Interviewer: A lone tryptophan sits among the strand residues of this site on the YbjN domain-containing protein from Flavobacteriaceae.

The target sequence is: MNNKEIAAELSKLNNIRIVDDNPGYWVILLENFQLHIITDEKANRMRIICPIKDTSDLKKNQLKEAMQAHFHKALDTKYAIYDERIWSVYTHYLKELTAEMFLDAISQVFHGANNFGDSYSSSNLFFSAGDT

The starting antibody Fv is: VH: DVQLQESGPSLVKPSQTLSLTCSVTGDSITNSRRSWIRKFPGNRLEYMGYVTKSGGTRYNPSLKSRISITRDTSKNQYYLDLNSVTTEDTATYYCANDDDGYWGQGTLVTVSA VL: DIVLTQSPATLSVTPGNSVSLSCRASQSVLAFLHWYQQKSHESPRLLIKYAALLESGIPSRFRGRGRGTRFRLSINSVETEDFGMYFCQQDLKTLHTFGGGTKLEIK

In silico complex, binder last:
């Protein structure tokens, strides 16, 4: 993808607020989370970062549980600490990124953030194995 | 509607403790971080500190030895205590949910003999 | 540690003209920069979150842009109700910091 294609995919999403004036940087508000989407076309990079909570709010075992989740549950995302906050993070090459991968990355970052302190999963498979 | 309201003394003597209450209506204080911010004469804003959703605290390093922020979730209130005040602590004090942009009306606290 | 430097300190403008206010950060804040307006005897009012997201109820003549260390707030066709103080704030780094403010006044 490129910046124009990312902007096009984001414009199709409902229930989000998008920053249209900053090429290569978008903020989307999804429920109570802020997902920051950052591209660098020259470096061929894309990141999605989402702040979760202040590290002073972490319970003793939550960092260990987050690290354990990276093996199976986090999928293509990771939890990371930056400046006394924990974040849900996704990175990928920009040119090789497809629209389906991009939309899935948004979903993974959001679910990873929303499930922190509970399942620590970036997948929505917890809700149902089948559609009814 | 969400409302934040500061209450406490408007005059405090040097070396005393400044104590303020923020009363919150229309929202639970556990839904967001809750901050204290002050505005000095001359329009300079200073972020004093906050209490997090889970009750953790973070303080401005310049105030760390003198500041305490606490809360009472059953009353939906949170508090500022600033010890050993001087005339340099004269300011308008705001309580805020700065994540959502809700601020109290502010209360002027004057520190003088 | 992040210092926000706002310029100019005072900006005089005739209503109907457009203005631009600057905020510069001593290190990158990504887009974690927000703009407030404060009129005399009022509480600060959030205008813009995340550099460019206009808050609900804020007139579309307000526009923010920038990322990293350089940010601008623009007001297209200033109205008499727009005069007052304008502050930028960052919340990427703890603790959060404010700029020194820009006073927008009638020329």
């Amino acid at each position: 993808m490129n910046n124009k294609e990312i902007a096009a995919e984001l414009s199709k999403l409902n229930n989000i607020r998008i920053v249209d004036d900053n090429p290569g940087y978008w903020v989307i508000l999804l429920e109570n989370f802020q997902l920051h989407i950052i591209t660098d076309e020259k470096a061929n990079r894309m990141r999605i970062i989402c702040p979760i909570k202040d590290t002073s709010d972490l319970k003793k075992n939550q960092l260990k549980e987050a690290m354990q989740a990276h093996f199976h549950k986090a999928l293509d995302t990771k939890y990371a600490i930056y400046d006394e906050r924990i974040w849900s993070v996704y990175t990928h090459y920009l040119k090789e990124l497809t629209a389906e991968m991009f939309l899935d990355a948004i979903s993974q970052v959001f679910h990873g953030a929303n499930n922190f302190g509970d399942s620590y999963s970036s997948s929505n498979l917890f809700f149902s194995a089948g559609d009814t | 509607d969400v409302q934040l309201q500061e209450s406490g003394p408007s005059l405090v003597k040097p070396s005393q403790t400044l104590s303020l209450t923020c009363s919150v209506t229309g929202d639970s204080i556990t839904n967001s971080r809750r901050s204290w911010i002050r505005k000095f004469p001359g329009n300079r804003l200073e972020y004093m500190g906050y209490v997090t959703k889970s009750g953790g605290t973070r303080y401005n390093p310049s105030l760390k030895s003198r500041i305490s922020i606490t809360r009472d979730t059953s009353k939906n209130q949170y508090y500022l205590d600033l010890n050993s005040v001087t005339t340099e602590d004269t300011a308008t004090y705001y309580c805020a949910n700065d994540d959502d942009g809700y601020w109290g009306q502010g209360t002027l606290v004057t520190v003088s003999a | 540690d992040i210092v926000l430097t706002q310029s100019p300190a005072t900006l005089s403008v005739t209503p109907g003209n457009s203005v631009s206010l600057s905020c510069r950060a001593s290190q990158s804040v990504l887009a974690f920069l927000h703009w407030y307006q404060q009129k005399s005897h009022e509480s600060p009012r959030l205008l813009i979150k995340y550099a460019a997201l206009l808050e609900s109820g804020i007139p579309s003549r307000f526009r923010g842009r920038g990322r990293g260390t350089r940010f601008r707030l623009s007001i297209n066709s200033v109205e008499t109700e727009d005069f007052g103080m304008y502050f930028c704030q960052q919340d990427l780094k703890t603790l959060h910091t404010f700029g020194g403010g820009t006073k927008l006044e009638i020329k």

Designer: Every structure and outcome here is predicted, and none is measured. Binder residues carry HC or LC for heavy or light chain, numbered sequentially along each. Unprefixed residues, like that tryptophan, W87, are the target's.

Interviewer: The first trial combines HC S54Y and LC L92I. Which way does affinity shift?

Designer: Sharply upward in the prediction, making this the incumbent, the design that further mutations build on. HC Y54 still lies against D57 but loses serine's backbone hydrogen bond. LC I92, like leucine, touches Y82 and W87 and keeps a backbone bond to R85. These contacts don't explain the gain, and neither mutation can take sole credit.

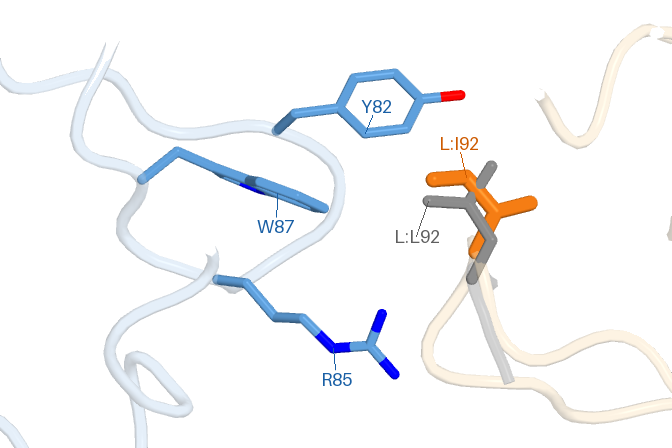
LC L92I beside Y82, R85 and W87, with the old side chain gray, the new one orange and target residues blue. Each close-up shows one of several predicted models, with close polar atoms joined by dashes; the text counts only contacts that most of the models share.

Interviewer: Do HC R58K and LC A51P make a poorer binder than the incumbent?

Designer: Yes, a poorer predicted binder. HC R58 forms salt bridges with D54 and E84 and hydrogen-bonds to T55, whereas lysine keeps only the E84 bridge. Arginine's broad guanidinium group probably serves more partners at once. LC position 51 grazes N22 either way.

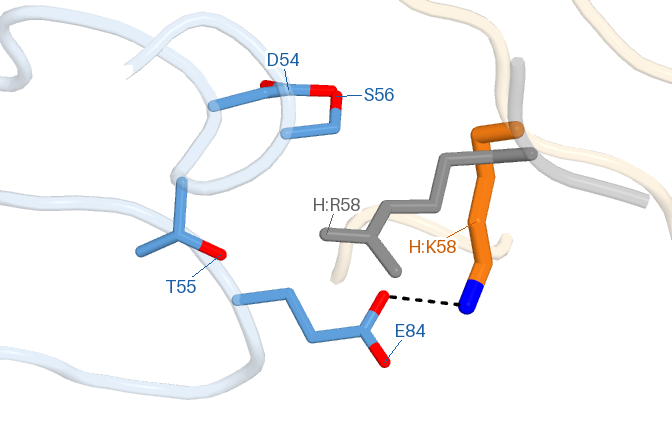
HC R58K with D54, T55, S56 and E84.

Interviewer: Would you expect LC A31I with LC T94Y to destabilise the complex?

Designer: Yes, severely, and no reliable binding arrangement emerges. In the incumbent, LC A31 sits against Y25, while LC T94 hydrogen-bonds to D83 and touches E84. Either spot may lack room for a larger residue.

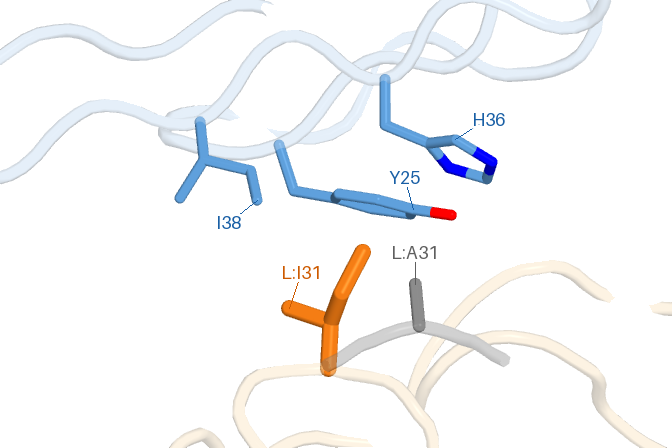
LC A31I with Y25, H36 and I38.

Interviewer: Do LC L30M and LC Y50L reduce affinity?

Designer: Yes, predicted affinity falls. Methionine keeps Y25 and adds I38 and I49, but LC L50 gives up tyrosine's contacts with V27 and H36 and its hydrogen bond to Q34. Those losses may outweigh the added packing.

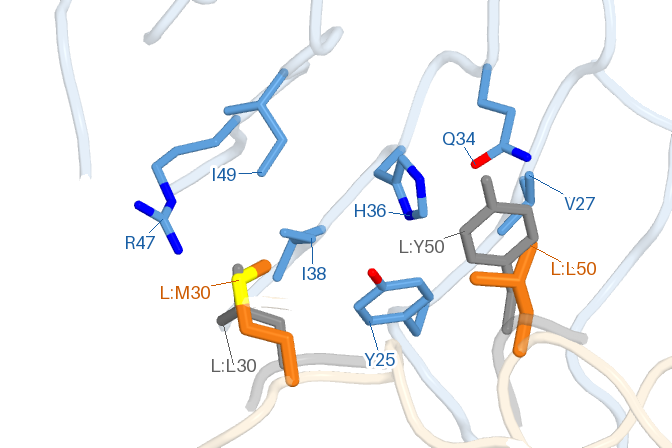
LC L30M and LC Y50L with Y25, V27, Q34, H36, I38 and I49.

Interviewer: Where do LC Y50F and LC A51S move affinity?

Designer: In neither direction; it is likely about unchanged, and the incumbent stays. Phenylalanine preserves the packing against V27, Q34 and H36 without the hydrogen bond, suggesting the hydroxyl is dispensable while the ring remains. LC S51, like alanine, only brushes N22.

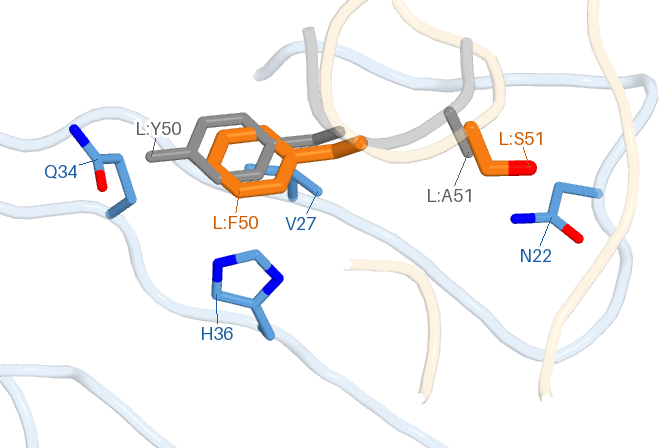
LC Y50F and LC A51S with N22, V27, Q34 and H36.

Interviewer: Is the variant with HC G56P and HC R58E a poorer binder?

Designer: Yes, far poorer by prediction, with no dependable placement. Glutamate puts negative charge where arginine pairs with D54 and E84, so repulsion is plausible. Proline may also distort the loop near S56 and D57.

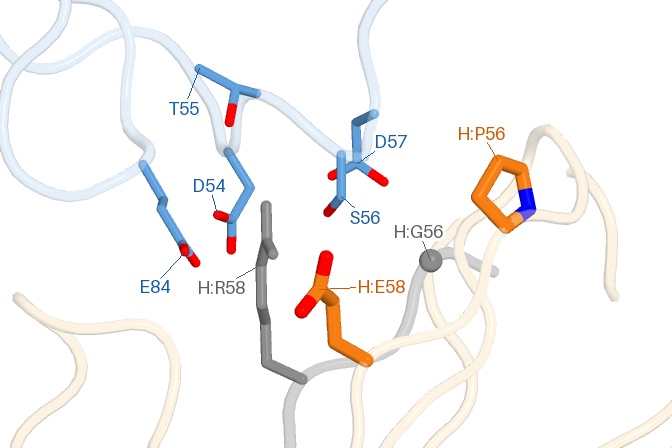
HC G56P and HC R58E with D54, T55, S56, D57 and E84.

Interviewer: Should HC G56E with LC L54N destabilise the complex?

Designer: Yes, it is likely much less stable, and its geometry is uncertain. HC G56 lies near D57, where another acid may be unwelcome. LC L54 has a backbone bond to R17, which says little about its side chain.

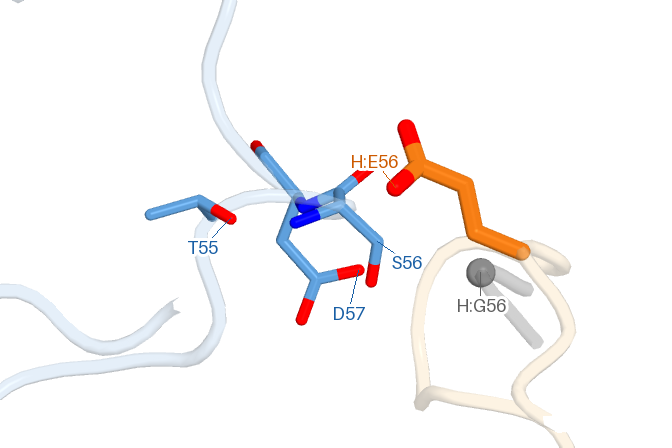
HC G56E, overlaid on the earlier design's pose, with T55, S56 and D57.

Interviewer: Do LC L30V and LC H96D lower affinity?

Designer: Yes, the predicted drop is large, with no trustworthy pose. The incumbent's LC L30 rests on Y25, and LC H96 hydrogen-bonds to R85. The shorter replacements might miss those partners.

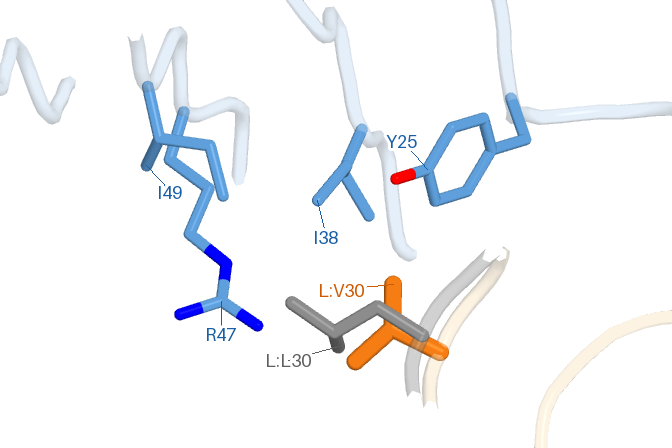
LC L30V, overlaid on the earlier design's pose, with Y25, I38, R47 and I49.

Interviewer: Predict the direction for HC Y54R with LC Y50T.

Designer: Upward; affinity likely rises, and both join the incumbent. HC R54 adds a backbone bond to D57 and touches K59, despite their like charges. LC T50 loses the ring's packing but keeps the Q34 hydrogen bond. Elsewhere, LC F32 gains P51 and LC R65 gains D20 and D21, while LC L53 loses V19 and LC G66 loses N22. The benefit may come from this wider resettling.

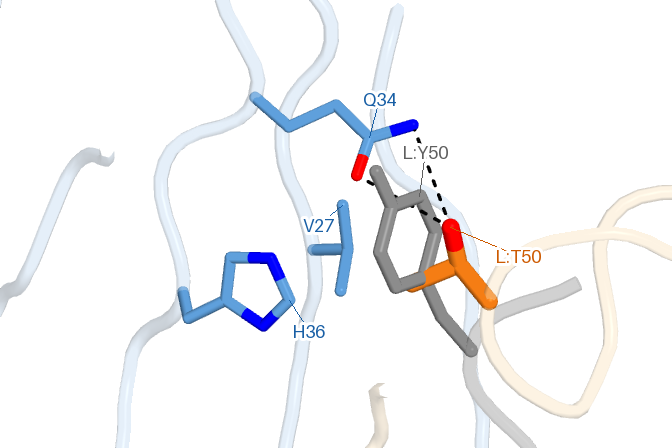
LC Y50T with V27, Q34 and H36.

Interviewer: Do LC A52L and LC D91Y give a poorer binder?

Designer: Yes, modelled binding weakens. Both positions keep their contacts, with V19 and R85 respectively. However, HC R58 loses D54 and T55, and HC Y50 loses its bond to D54. New salt bridges, HC R33 to D54 and HC R58 to D83, apparently don't compensate.

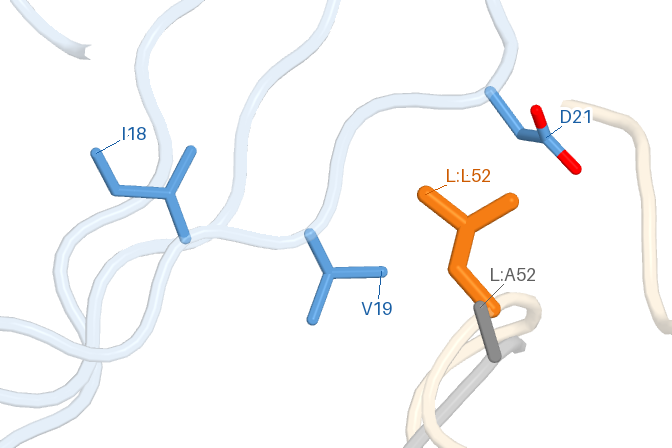
LC A52L with I18, V19 and D21.

Interviewer: Would LC L30V with LC L53I destabilise the complex?

Designer: Yes, greatly, according to the prediction, which yields no convincing arrangement. The original leucines touch Y25 and R17 respectively. Valine's recurrence casts suspicion on it, though it is not isolated.

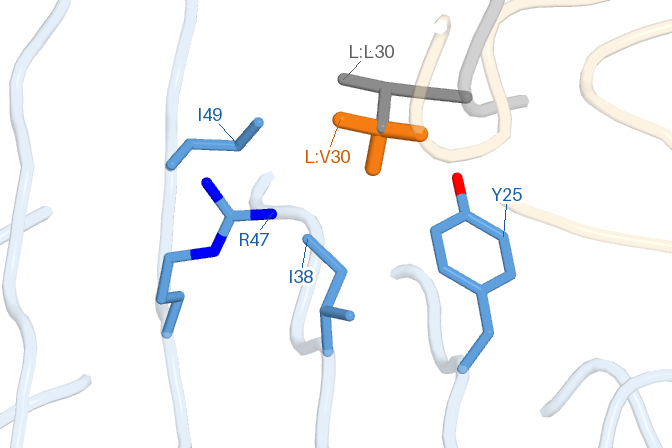
LC L30V with Y25, I38, R47 and I49.

Interviewer: Does pairing LC L30I with LC I92P reduce affinity?

Designer: Yes, expected affinity falls steeply, and the pose is unresolved. Isoleucine branches nearer the backbone than leucine and may fit Y25 badly. Proline could bend the loop that meets Y82 and W87.

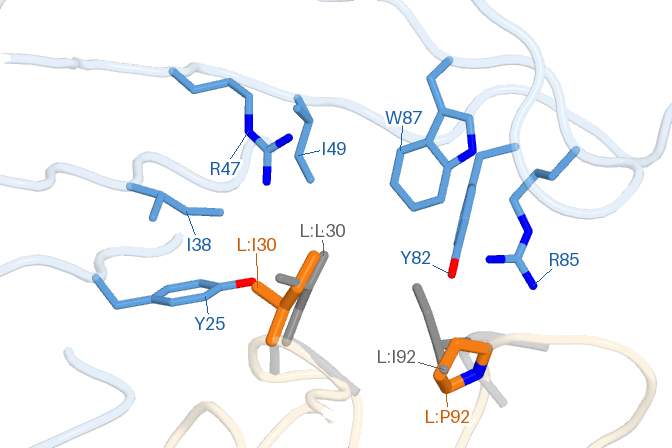
LC L30I and LC I92P, overlaid on the earlier design's pose, with Y25, I38, Y82 and W87.

Interviewer: Which way do LC L30D and LC I92L take affinity?

Designer: Far downward in the prediction, without a credible pose. Leucine at LC position 92 contacts Y82 and W87 in the starting design, so I suspect mainly the aspartate, a charge beside Y25. The reversion may cost something too.

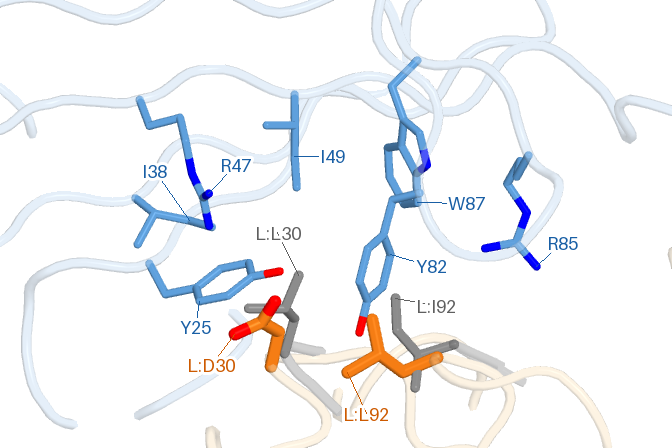
LC L30D and LC I92L, overlaid on the earlier design's pose, with Y25, I38, Y82 and W87.

Interviewer: Is the binder poorer with HC R58Y and LC A51K?

Designer: Yes, much poorer as modelled, and it cannot be placed reliably. Tyrosine cannot replace arginine's salt bridges to D54 and E84, and lysine may crowd the space near V19.

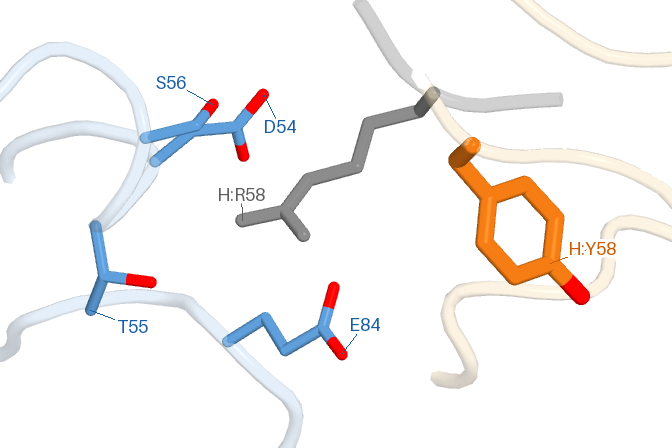
HC R58Y with D54, T55, S56 and E84.

Interviewer: Would you expect LC L30N with LC I92V to loosen the complex?

Designer: Yes, drastically, with no clear binding geometry. Asparagine brings a polar group to Y25, and valine offers less surface to Y82 and W87, so both hydrophobic contacts may suffer.

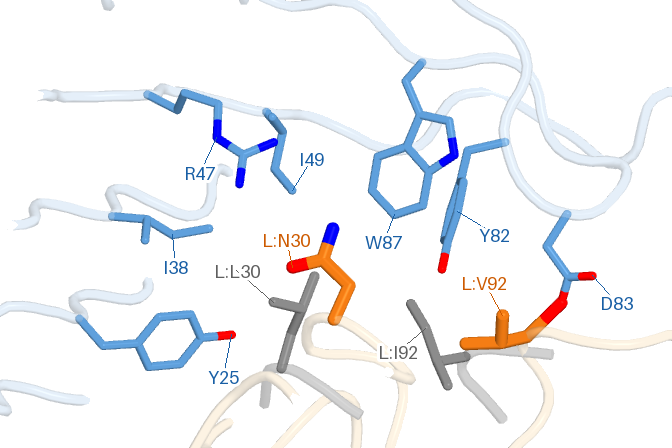
LC L30N and LC I92V with Y25, I38, Y82 and W87.

Interviewer: Do LC L30V and LC L53E cut affinity?

Designer: Yes, computed affinity drops heavily. Glutamate gains a salt bridge with R17, but valine leaves Y25 for I38 and I49. LC A31 also loses its backbone bond to Y25, and LC T50 its bond to Q34. The new contacts seem a poor exchange.

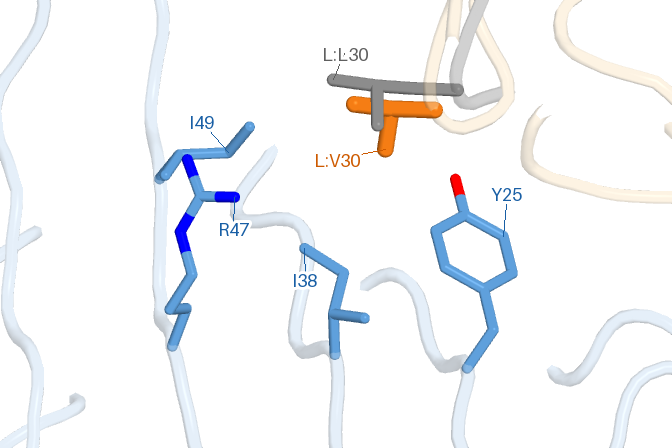
LC L30V with Y25, I38, R47 and I49.

Interviewer: How do HC T52S and LC L53I shift affinity?

Designer: Upward; it likely rises, and both are kept. Serine trades threonine's packing on D54 and D57 for a hydrogen bond to S56, retaining the one to D57. LC I53 keeps R17 and adds L29. Elsewhere, LC L30 gains I38 and LC T94 loses one bond to D83. This suggests LC L30V drove the earlier loss alongside LC L53I.

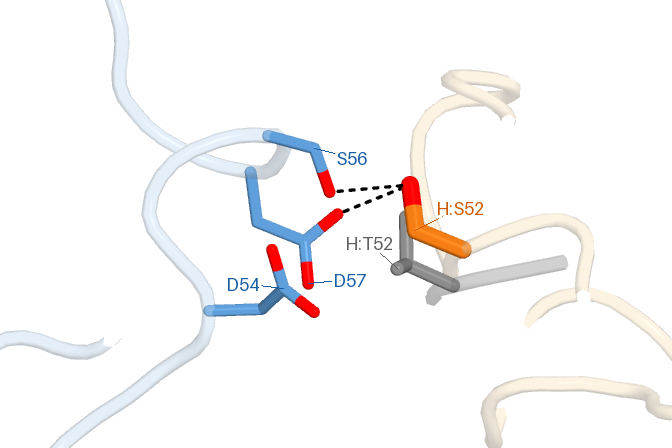
HC T52S with D54, S56 and D57.

Interviewer: Which design is best overall?

Designer: This incumbent, predicted to bind far better than the start. It carries HC T52S, HC S54R, LC Y50T, LC L53I and LC L92I.

Its sequence is: VH: DVQLQESGPSLVKPSQTLSLTCSVTGDSITNSRRSWIRKFPGNRLEYMGYVSKRGGTRYNPSLKSRISITRDTSKNQYYLDLNSVTTEDTATYYCANDDDGYWGQGTLVTVSA VL: DIVLTQSPATLSVTPGNSVSLSCRASQSVLAFLHWYQQKSHESPRLLIKTAAILESGIPSRFRGRGRGTRFRLSINSVETEDFGMYFCQQDIKTLHTFGGGTKLEIK

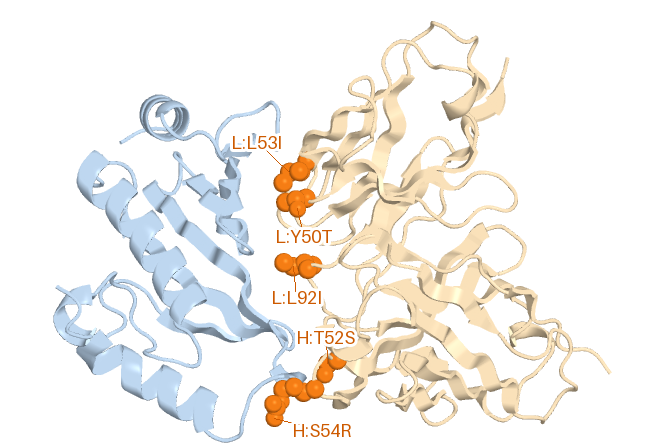
The whole final complex, with the target pale blue, the binder pale orange and side chains that differ from the start as orange spheres.

Interviewer: What does this target want from a binder?

Designer: The predictions favor hydrophobic contacts across its strands: LC L30 and a small LC A31 against Y25, LC F32 and LC I92 around W87, and LC I53 by R17 and L29. LC position 50 seems to need either an aromatic ring or a hydrogen bond to Q34. On the acidic patch, they favor HC R58 bridging D54 and E84, with HC S52's small hydroxyl side chain and HC R54 engaging D57.

They disfavor replacing LC L30 or HC R58, putting acids near that patch, adding bulk at LC positions 31 or 94, and introducing proline into these loops. All mutations come in pairs, so each single-position preference remains an inference.